The starting design is a 125-residue nanobody modelled against a bacterial stress protein of the CspA family. Every structure and outcome here comes from calculation, and none from experiment.

Target sequence: MATGKVKWFNESKGFGFISPSDGSADVFVHFSAIASDGGYRTLAEGQSVKYEVESGPKGPQATNVTPT

Starting nanobody: QVQLVESGGGSVQAGGSLRLSCAASGNTDSIDTMGWFRQGPGKEREGVASILILADKTYYTDSVKGRFTISQDNAKNTIYLQMNSLKPEDTAMYFCAGTDEPVYSPPRVGDFDYWGRGTQVTVSS

Predicted structure:
């Protein structure tokens, strides 16, 4: 499990990037990776999140993204 | 509905530089990623560099890192490839490509949908 802040998220395109707390490279996030238990399907720039990273077909991406 | 037009190709001696341009027109608002590919004599088309437009994130194939730079001018719907320290093995037809999806890794042919006609780059020894 990793933590970071949303660097940028475009709601009309449904994707963005998370800036990891440890200073590593930004991680791609698609809106479908946002945990829906609280009904959230979007992220705000600067929002603190926890997430996991997995390899995707188009590069590494965030999964199980939850606001903190 | 998307047209990609490359320019800036030509002949140069080894060690030289060239700058390629690719102008996009038509329904360009849908394009999330653009990139450069090349195909040398007797070789398959390979990725060179790509840029995720909205995030201004760039990706490179290992063989060109440190020598080539992809950049964009969003006001002109144009991307560029600055090619420095050119070698004879860089000789190829260079293609501009685009896709309506985000690509966040070095470019692969299968990830791109729109293609230009290409511009020839020839590097002589």
């Amino acid at each position: 499990m990793a933590t970071g802040k949303v660097k940028w998220f475009n709601e009309s395109k449904g994707f963005g990037f998370i800036s990891p707390s440890d200073g590593s490279a930004d991680v791609f996030v698609h809106f479908s990776a946002i945990a829906s238990d609280g009904g959230y399907r979007t992220l705000a720039e600067g929002q603190s999140v926890k997430y996991e990273v997995e390899s995707g077909p188009k590069g590494p991406q965030a999964t199980n993204v939850t606001p903190t | 509905q998307v047209q990609l037009v490359e320019s800036g190709g030509g002949s140069v001696q080894a060690g030289g530089s060239l700058r390629l341009s690719c102008a996009a027109s038509g329904n360009t608002d849908s394009i999330d990623t653009m990139g450069w590919f090349r195909q040398g004599p007797g070789k398959e088309r390979e990725g060179v560099a790509s840029i995720l437009i909205l995030a201004d994130k760039t990706y490179y194939t290992d063989s060109v890192k440190g020598r080539f730079t992809i950049s964009q001018d969003n006001a002109k719907n144009t991307i560029y490839l600055q090619m420095n320290s050119l070698k004879p093995e860089d000789t190829a037809m260079y293609f501009c490509a685009g896709t309506d999806e985000p690509v966040y890794s070095p470019p692969r042919v299968g990830d791109f949908d729109y293609w230009g006609r290409g511009t020839q780059v020839t590097v002589s020894s």

Residues are numbered sequentially along each chain, without an antibody numbering scheme. The nanobody sits on the target's exposed aromatic strand residues, with CDR2 covering Trp8, Phe15 and Phe17 and CDR3 reaching over Phe15 and Phe28 to the loop around Lys58. Salt bridges join the binder's Asp32, Lys57 and Glu101 to the target's Lys13, Asp26 and Lys58, respectively. Each mutant carries one replacement in the binder and is compared with the incumbent, the best design so far.

Leu54 in CDR2 packs against the target's Trp8 and Lys13. What does p.Leu54Trp do? Predicted affinity falls, and the mutant cannot be placed on the target with confidence. Tryptophan is still hydrophobic, but its broad, rigid ring may not fit the space that leucine occupies.

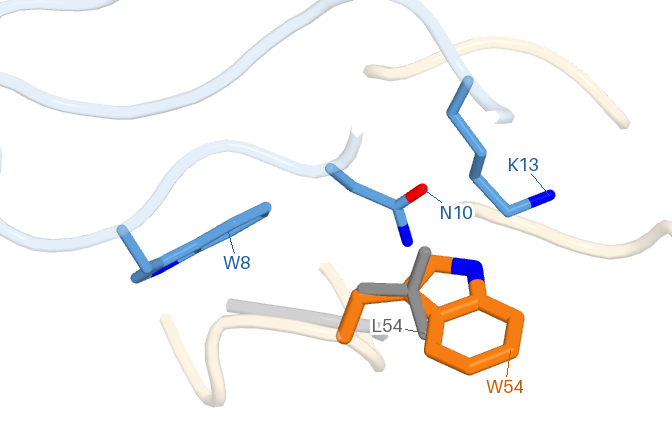
The site of p.Leu54Trp, with the old side chain in gray, the new one in orange and the target's Trp8, Asn10 and Lys13 in blue. Each close-up shows one of several predicted models, with close polar atoms joined by dashes; the text counts only contacts that most of the models share.

Ser30 in CDR1 only grazes the target's Lys13. Does p.Ser30Thr make a difference? Predicted binding is essentially unchanged. Threonine grazes the same lysine, so its extra methyl group apparently finds little to cover. Elsewhere, the binder's Arg108 gains a hydrogen bond to the backbone of target Pro57, without evident benefit.

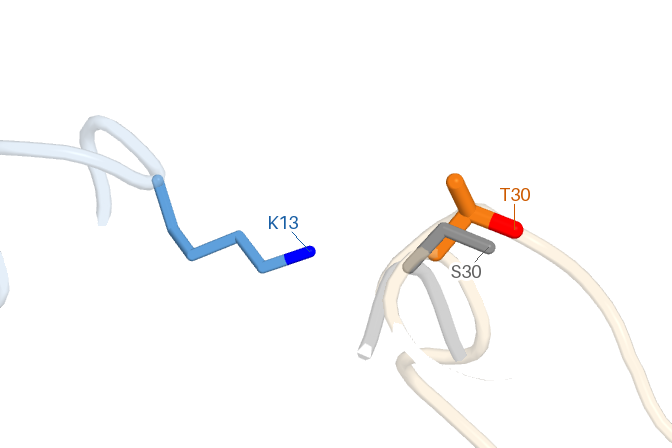
The replacement p.Ser30Thr beside target Lys13.

How does p.Leu54Gln fare in place of the leucine lying on target Trp8 and Lys13? It is computed to be unfavorable, and no reliable binding arrangement emerges. Glutamine is close to leucine in size, which suggests that a polar amide is a poor substitute for hydrocarbon here.

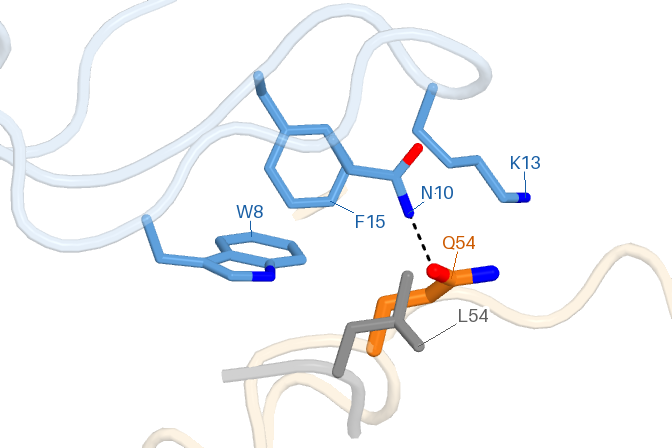
The replacement p.Leu54Gln with target Trp8, Asn10, Lys13 and Phe15.

Pro102 in CDR3 rests on the target's Phe15 and Phe28. What follows from p.Pro102Asp? The calculation disfavors it and leaves the binder's placement uncertain. Aspartate would press a charge against nonpolar rings, and it also removes proline's restraint on the loop. Either could be responsible.

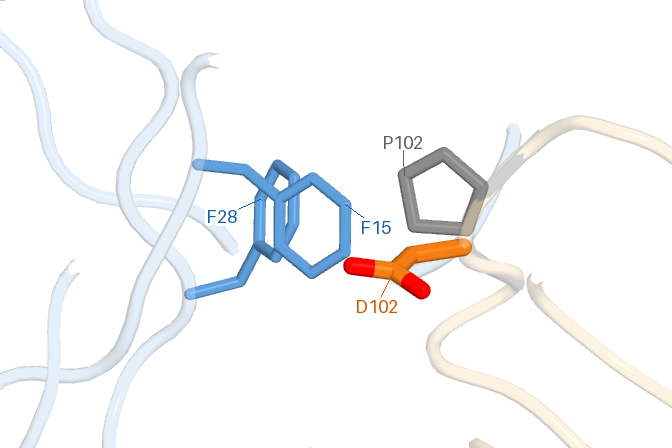
The p.Pro102Asp mutant laid onto the earlier design's pose, with target Phe15 and Phe28.

The binder's Tyr59, in CDR2, makes only marginal contact with the target's Phe17. What happens when p.Tyr59Gly removes the side chain? The result is a predicted loss, with no dependable model of the complex. So faint a contact hardly explains this, though tyrosine may support the nanobody's own structure.

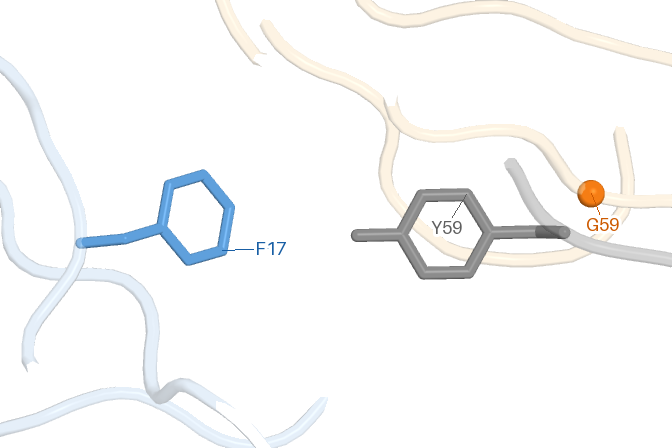
The replacement p.Tyr59Gly near target Phe17.

Glu101 in CDR3 forms a salt bridge with the target's Lys58. What is the effect of shortening it through p.Glu101Asp? The calculation is indifferent. Aspartate keeps the bridge, presumably because the flexible lysine can meet a carboxylate at either length.

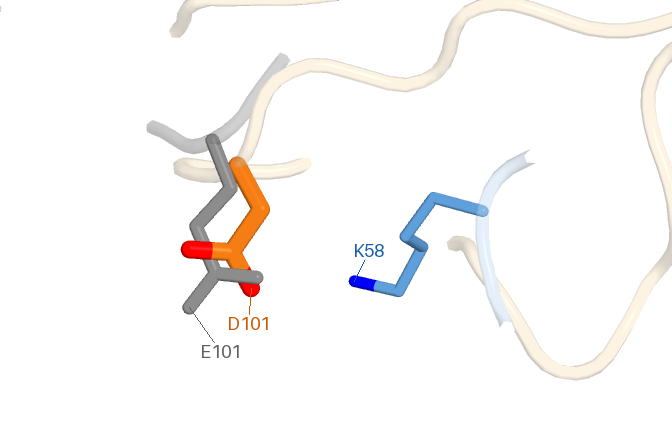
The replacement p.Glu101Asp beside target Lys58.

Where does p.Tyr59Phe lead, keeping the ring that brushes target Phe17 but dropping its hydroxyl? It is predicted to impair binding, and the docking is again doubtful. Since neither glycine nor phenylalanine stands in for tyrosine, the hydroxyl may matter, although the contacts do not show how.

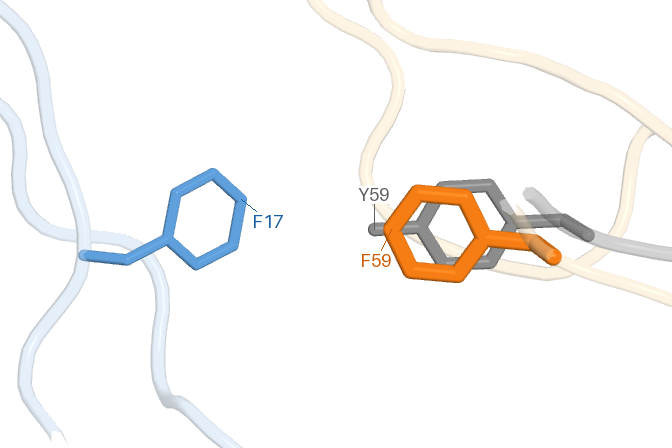
The replacement p.Tyr59Phe near target Phe17.

Asp32 in CDR1 lies against the target's Lys13 and pairs with its charge. What comes of p.Asp32Leu? Predicted affinity drops, and the model settles on no trustworthy orientation. Leucine has a similar branched shape but cannot make a salt bridge, so the missing charge is the likely cause.

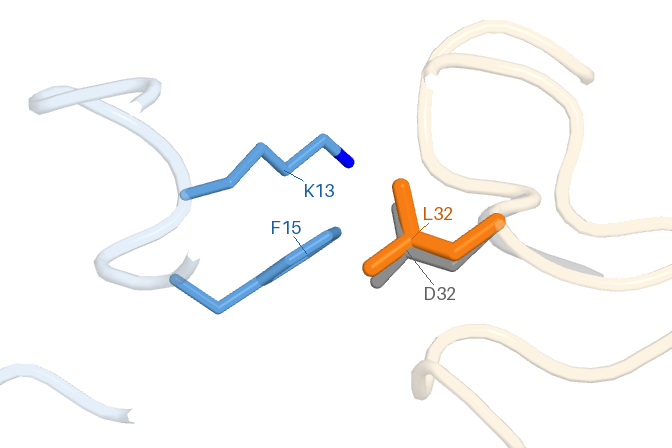
The p.Asp32Leu mutant laid onto the earlier design's pose, with target Lys13 and Phe15.

Arginine can stack on aromatic rings. How does p.Leu54Arg compare with the leucine that packs on target Trp8 and Lys13? It is disfavored by the calculation, with the geometry of the complex left unresolved. A long, positive side chain is probably awkward beside a lysine. Taken with tryptophan and glutamine, this points to a site suited to a medium-sized aliphatic group.

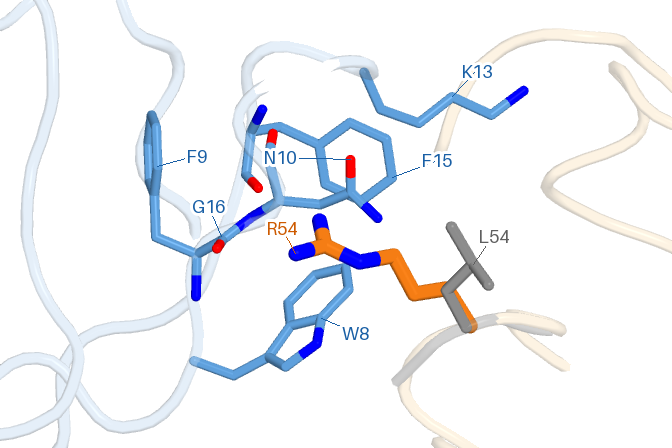
The p.Leu54Arg mutant laid onto the earlier design's pose, with target Trp8, Phe9, Asn10, Lys13, Phe15 and Gly16.

What does p.Ser30Met do where serine just brushes the target's Lys13? The replacement is computed to be neutral. Despite its greater reach, methionine touches the lysine only lightly, as might be expected at the rim of an interface.

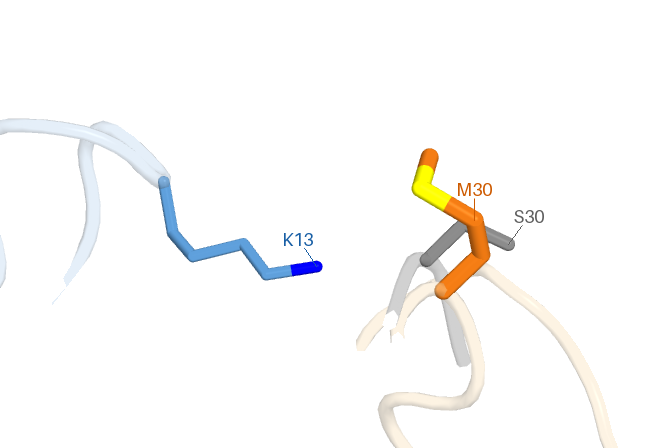
The replacement p.Ser30Met beside target Lys13.

Ser105 in CDR3 hydrogen-bonds to the backbone of the target's Lys58. How is p.Ser105Gly judged? It is computed to be unfavorable, and the mutant lacks a convincing bound position. Glycine has no hydroxyl to offer and may also loosen the loop.

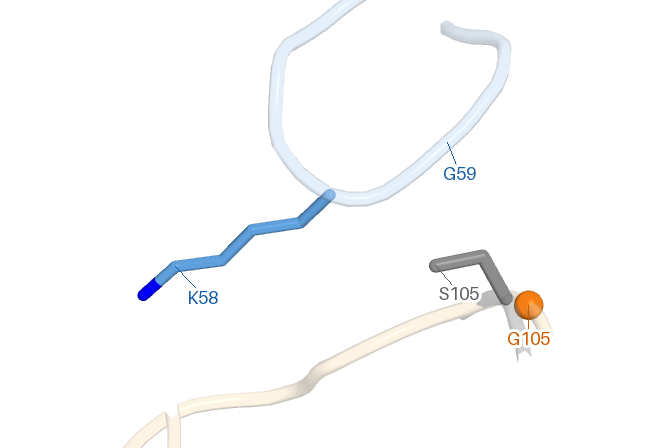
The p.Ser105Gly mutant laid onto the earlier design's pose, with target Lys58 and Gly59.

Tyr104 in CDR3 packs on the target's Phe28 and the stretch from Lys58 to Gln61, making a backbone-to-backbone hydrogen bond with Lys58 and a hydrogen bond to Gln61. What does p.Tyr104Leu bring? Predicted affinity rises, and this mutant succeeds the starting design as the incumbent. Leucine keeps the backbone bond and the packing on Phe28 and Gly59, while giving up Pro60 and Gln61.

Other contacts shift too. The binder's Leu54 now also covers target Asn10 and Phe15, and its Arg108 bonds to the backbone of target Pro57. The binder's Lys57 loses its salt bridge with target Asp26 but also escapes the like charge of target Lys7. The smaller side chain may let the whole nanobody sit more comfortably, though no single contact can be credited.

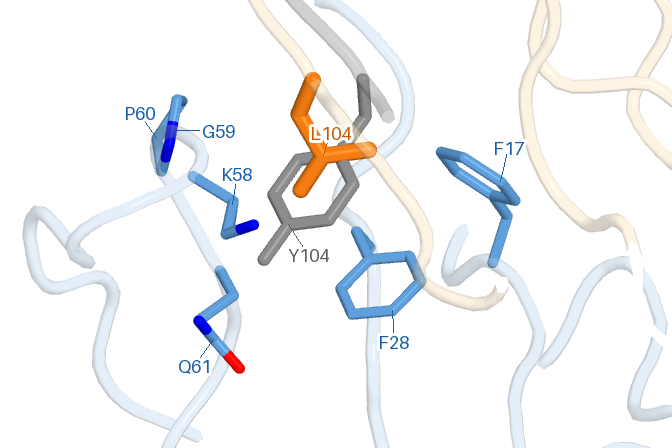
The replacement p.Tyr104Leu with target Phe17, Phe28, Lys58, Gly59, Pro60 and Gln61.

In the new incumbent, Asp111 of CDR3 packs against the target's Lys58. What is the consequence of p.Asp111Phe? The calculation shows a large predicted gain, and the replacement joins Leu104 in the incumbent. Phenylalanine packs on both Pro57 and Lys58 of the target. A proline ring and the hydrocarbon stem of a lysine are good partners for an aromatic face, which plausibly explains the gain. It comes even though the binder's Leu104 loses contact with target Gly59 and its Arg108 releases the Pro57 backbone.

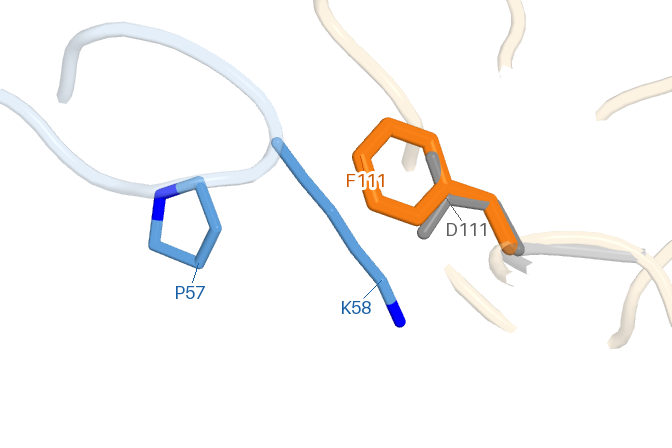
The replacement p.Asp111Phe with target Pro57 and Lys58.

Val103 in CDR3 scarcely reaches the target's Lys58. What changes with p.Val103Ile? It is predicted to improve binding and is carried forward with Leu104 and Phe111. Isoleucine packs against the lysine, its extra carbon apparently closing a gap while preserving valine's branching near the backbone.

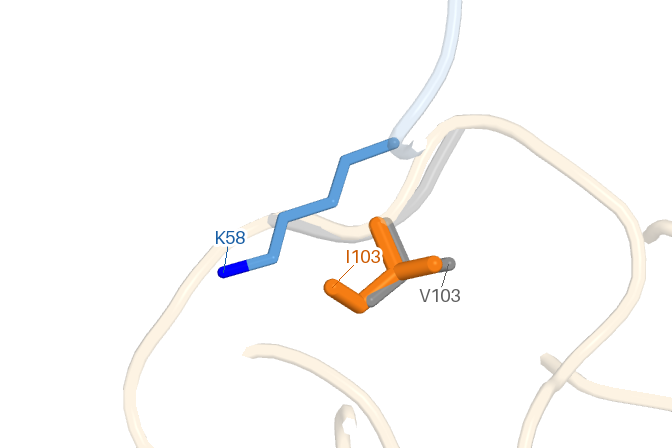
The replacement p.Val103Ile beside target Lys58.

Ala55 in CDR2 sits against the target's Trp8 and Phe17. How does p.Ala55Pro turn out? Predicted affinity falls. Proline keeps both contacts, but the binder's Leu52 leaves target Phe15, and its Leu54 leaves Lys13 and Phe15. Proline's constrained backbone probably reshapes the loop at its neighbors' expense.

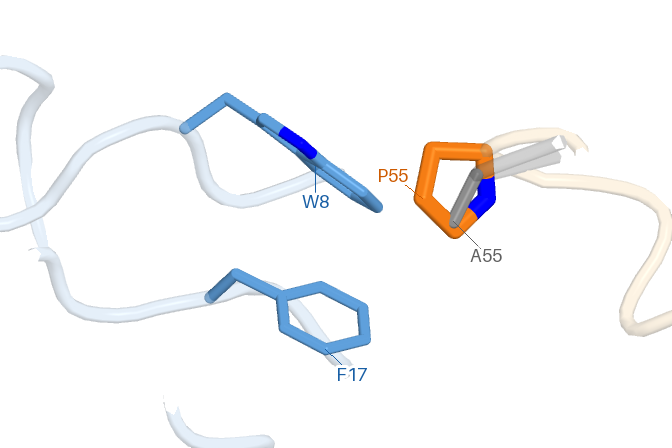
The replacement p.Ala55Pro with target Trp8 and Phe17.

In the incumbent, Ser105 now directs its hydrogen bond to the backbone of target Pro57. Does p.Ser105Thr shift the balance? Predicted affinity holds about level, and serine stays. Threonine packs on target Lys58 instead of making that bond, and the two interactions may be of similar value.

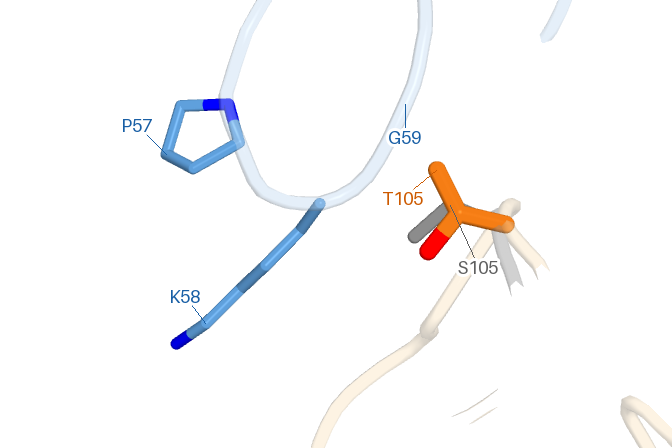
The replacement p.Ser105Thr with target Pro57, Lys58 and Gly59.

Ser30 still has only a glancing contact with the target's Lys13. What does the ring introduced by p.Ser30Phe do? It brings neither a predicted gain nor a loss. Phenylalanine skims the lysine just as serine, threonine and methionine do, so this side chain probably faces mostly solvent.

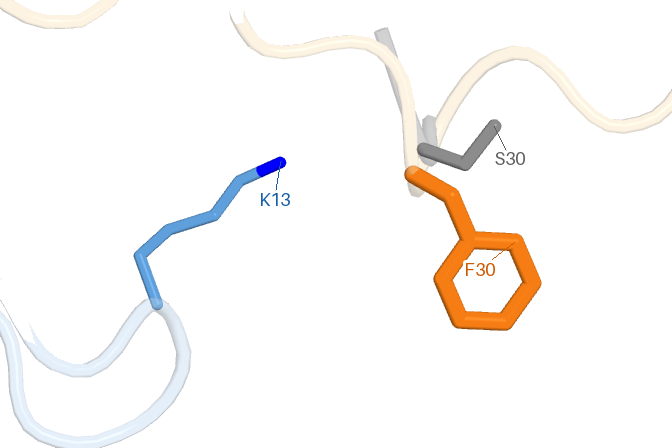
The replacement p.Ser30Phe beside target Lys13.

Phe111 lies on the target's Pro57 and Lys58. How does the calculation treat p.Phe111Ile? Predicted affinity falls sharply. Isoleucine makes no lasting contact with the target, and the return of the bond from binder Arg108 to the Pro57 backbone does not compensate. With aspartate and isoleucine both far behind phenylalanine, the ring's reach and flat face seem to matter beyond hydrophobicity alone.

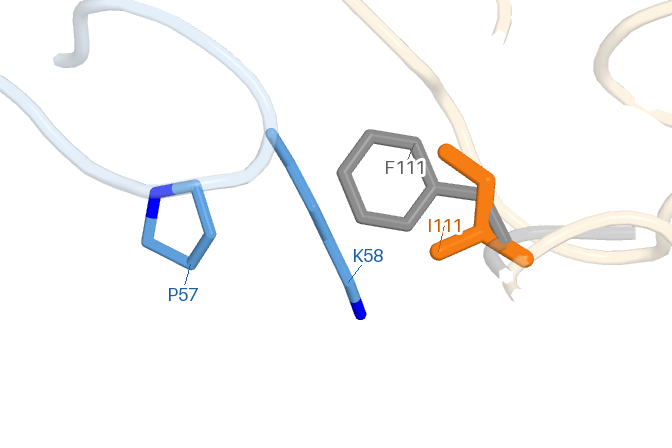
The replacement p.Phe111Ile with target Pro57 and Lys58.

Ser105, bonded to the backbone of target Pro57, is also near the positive charge of target Lys58. What results from p.Ser105Glu? It is predicted to impair binding. Glutamate packs on the lysine without forming a salt bridge, the hydrogen bond disappears, and the binder's Phe111 loses its packing on Pro57. Alongside the glycine and threonine results, this suggests that a small hydroxyl-bearing residue fits best.

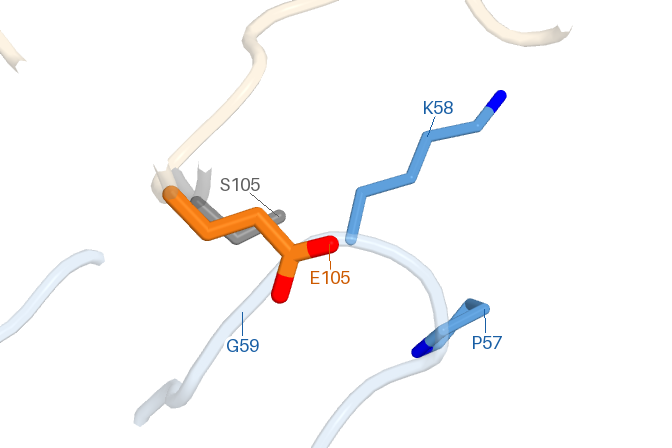
The replacement p.Ser105Glu with target Pro57, Lys58 and Gly59.

The best design overall combines p.Val103Ile, p.Tyr104Leu and p.Asp111Phe, all in CDR3. Its predicted binding is far better than that of the starting design, although confidence in the modelled interface is only moderate. In this model the binder's Lys57 again pairs with target Asp26, and Leu104 packs on target Phe17, Phe28 and Gly59.

Final nanobody: QVQLVESGGGSVQAGGSLRLSCAASGNTDSIDTMGWFRQGPGKEREGVASILILADKTYYTDSVKGRFTISQDNAKNTIYLQMNSLKPEDTAMYFCAGTDEPILSPPRVGFFDYWGRGTQVTVSS

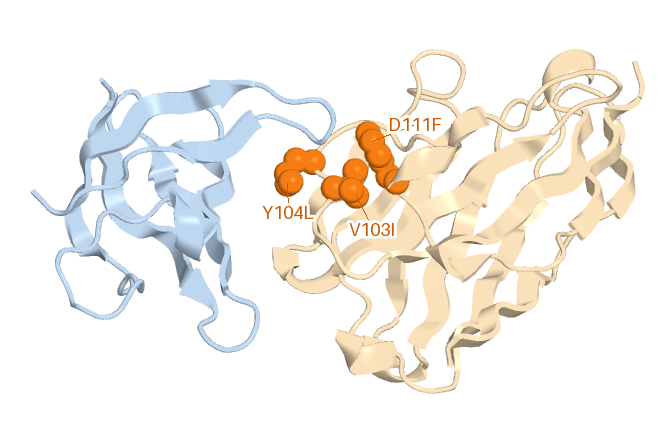
The whole final complex, with the target in pale blue, the binder in pale orange and the side chains that differ from the start as orange spheres.

On the target's aromatic patch of Trp8, Phe15, Phe17 and Phe28, the predictions favor nonpolar side chains of modest size: leucine at binder positions 54 and 104, alanine at 55 and proline at 102, accompanied by the untested Leu52. Against the target's Pro57 and Lys58, they favor phenylalanine at binder position 111 most strongly, with isoleucine at 103 and serine or threonine at 105. They also favor keeping Asp32 opposite target Lys13 and retaining the binder's Tyr59, for reasons that remain unclear. Either acid serves at 101 opposite target Lys58, and position 30 tolerates every side chain tried.

The calculations argue against bulky, polar or positive residues at binder position 54, proline at 55, aspartate at 102, glycine or glutamate at 105, and giving up either the charge at 32 or the ring at 111.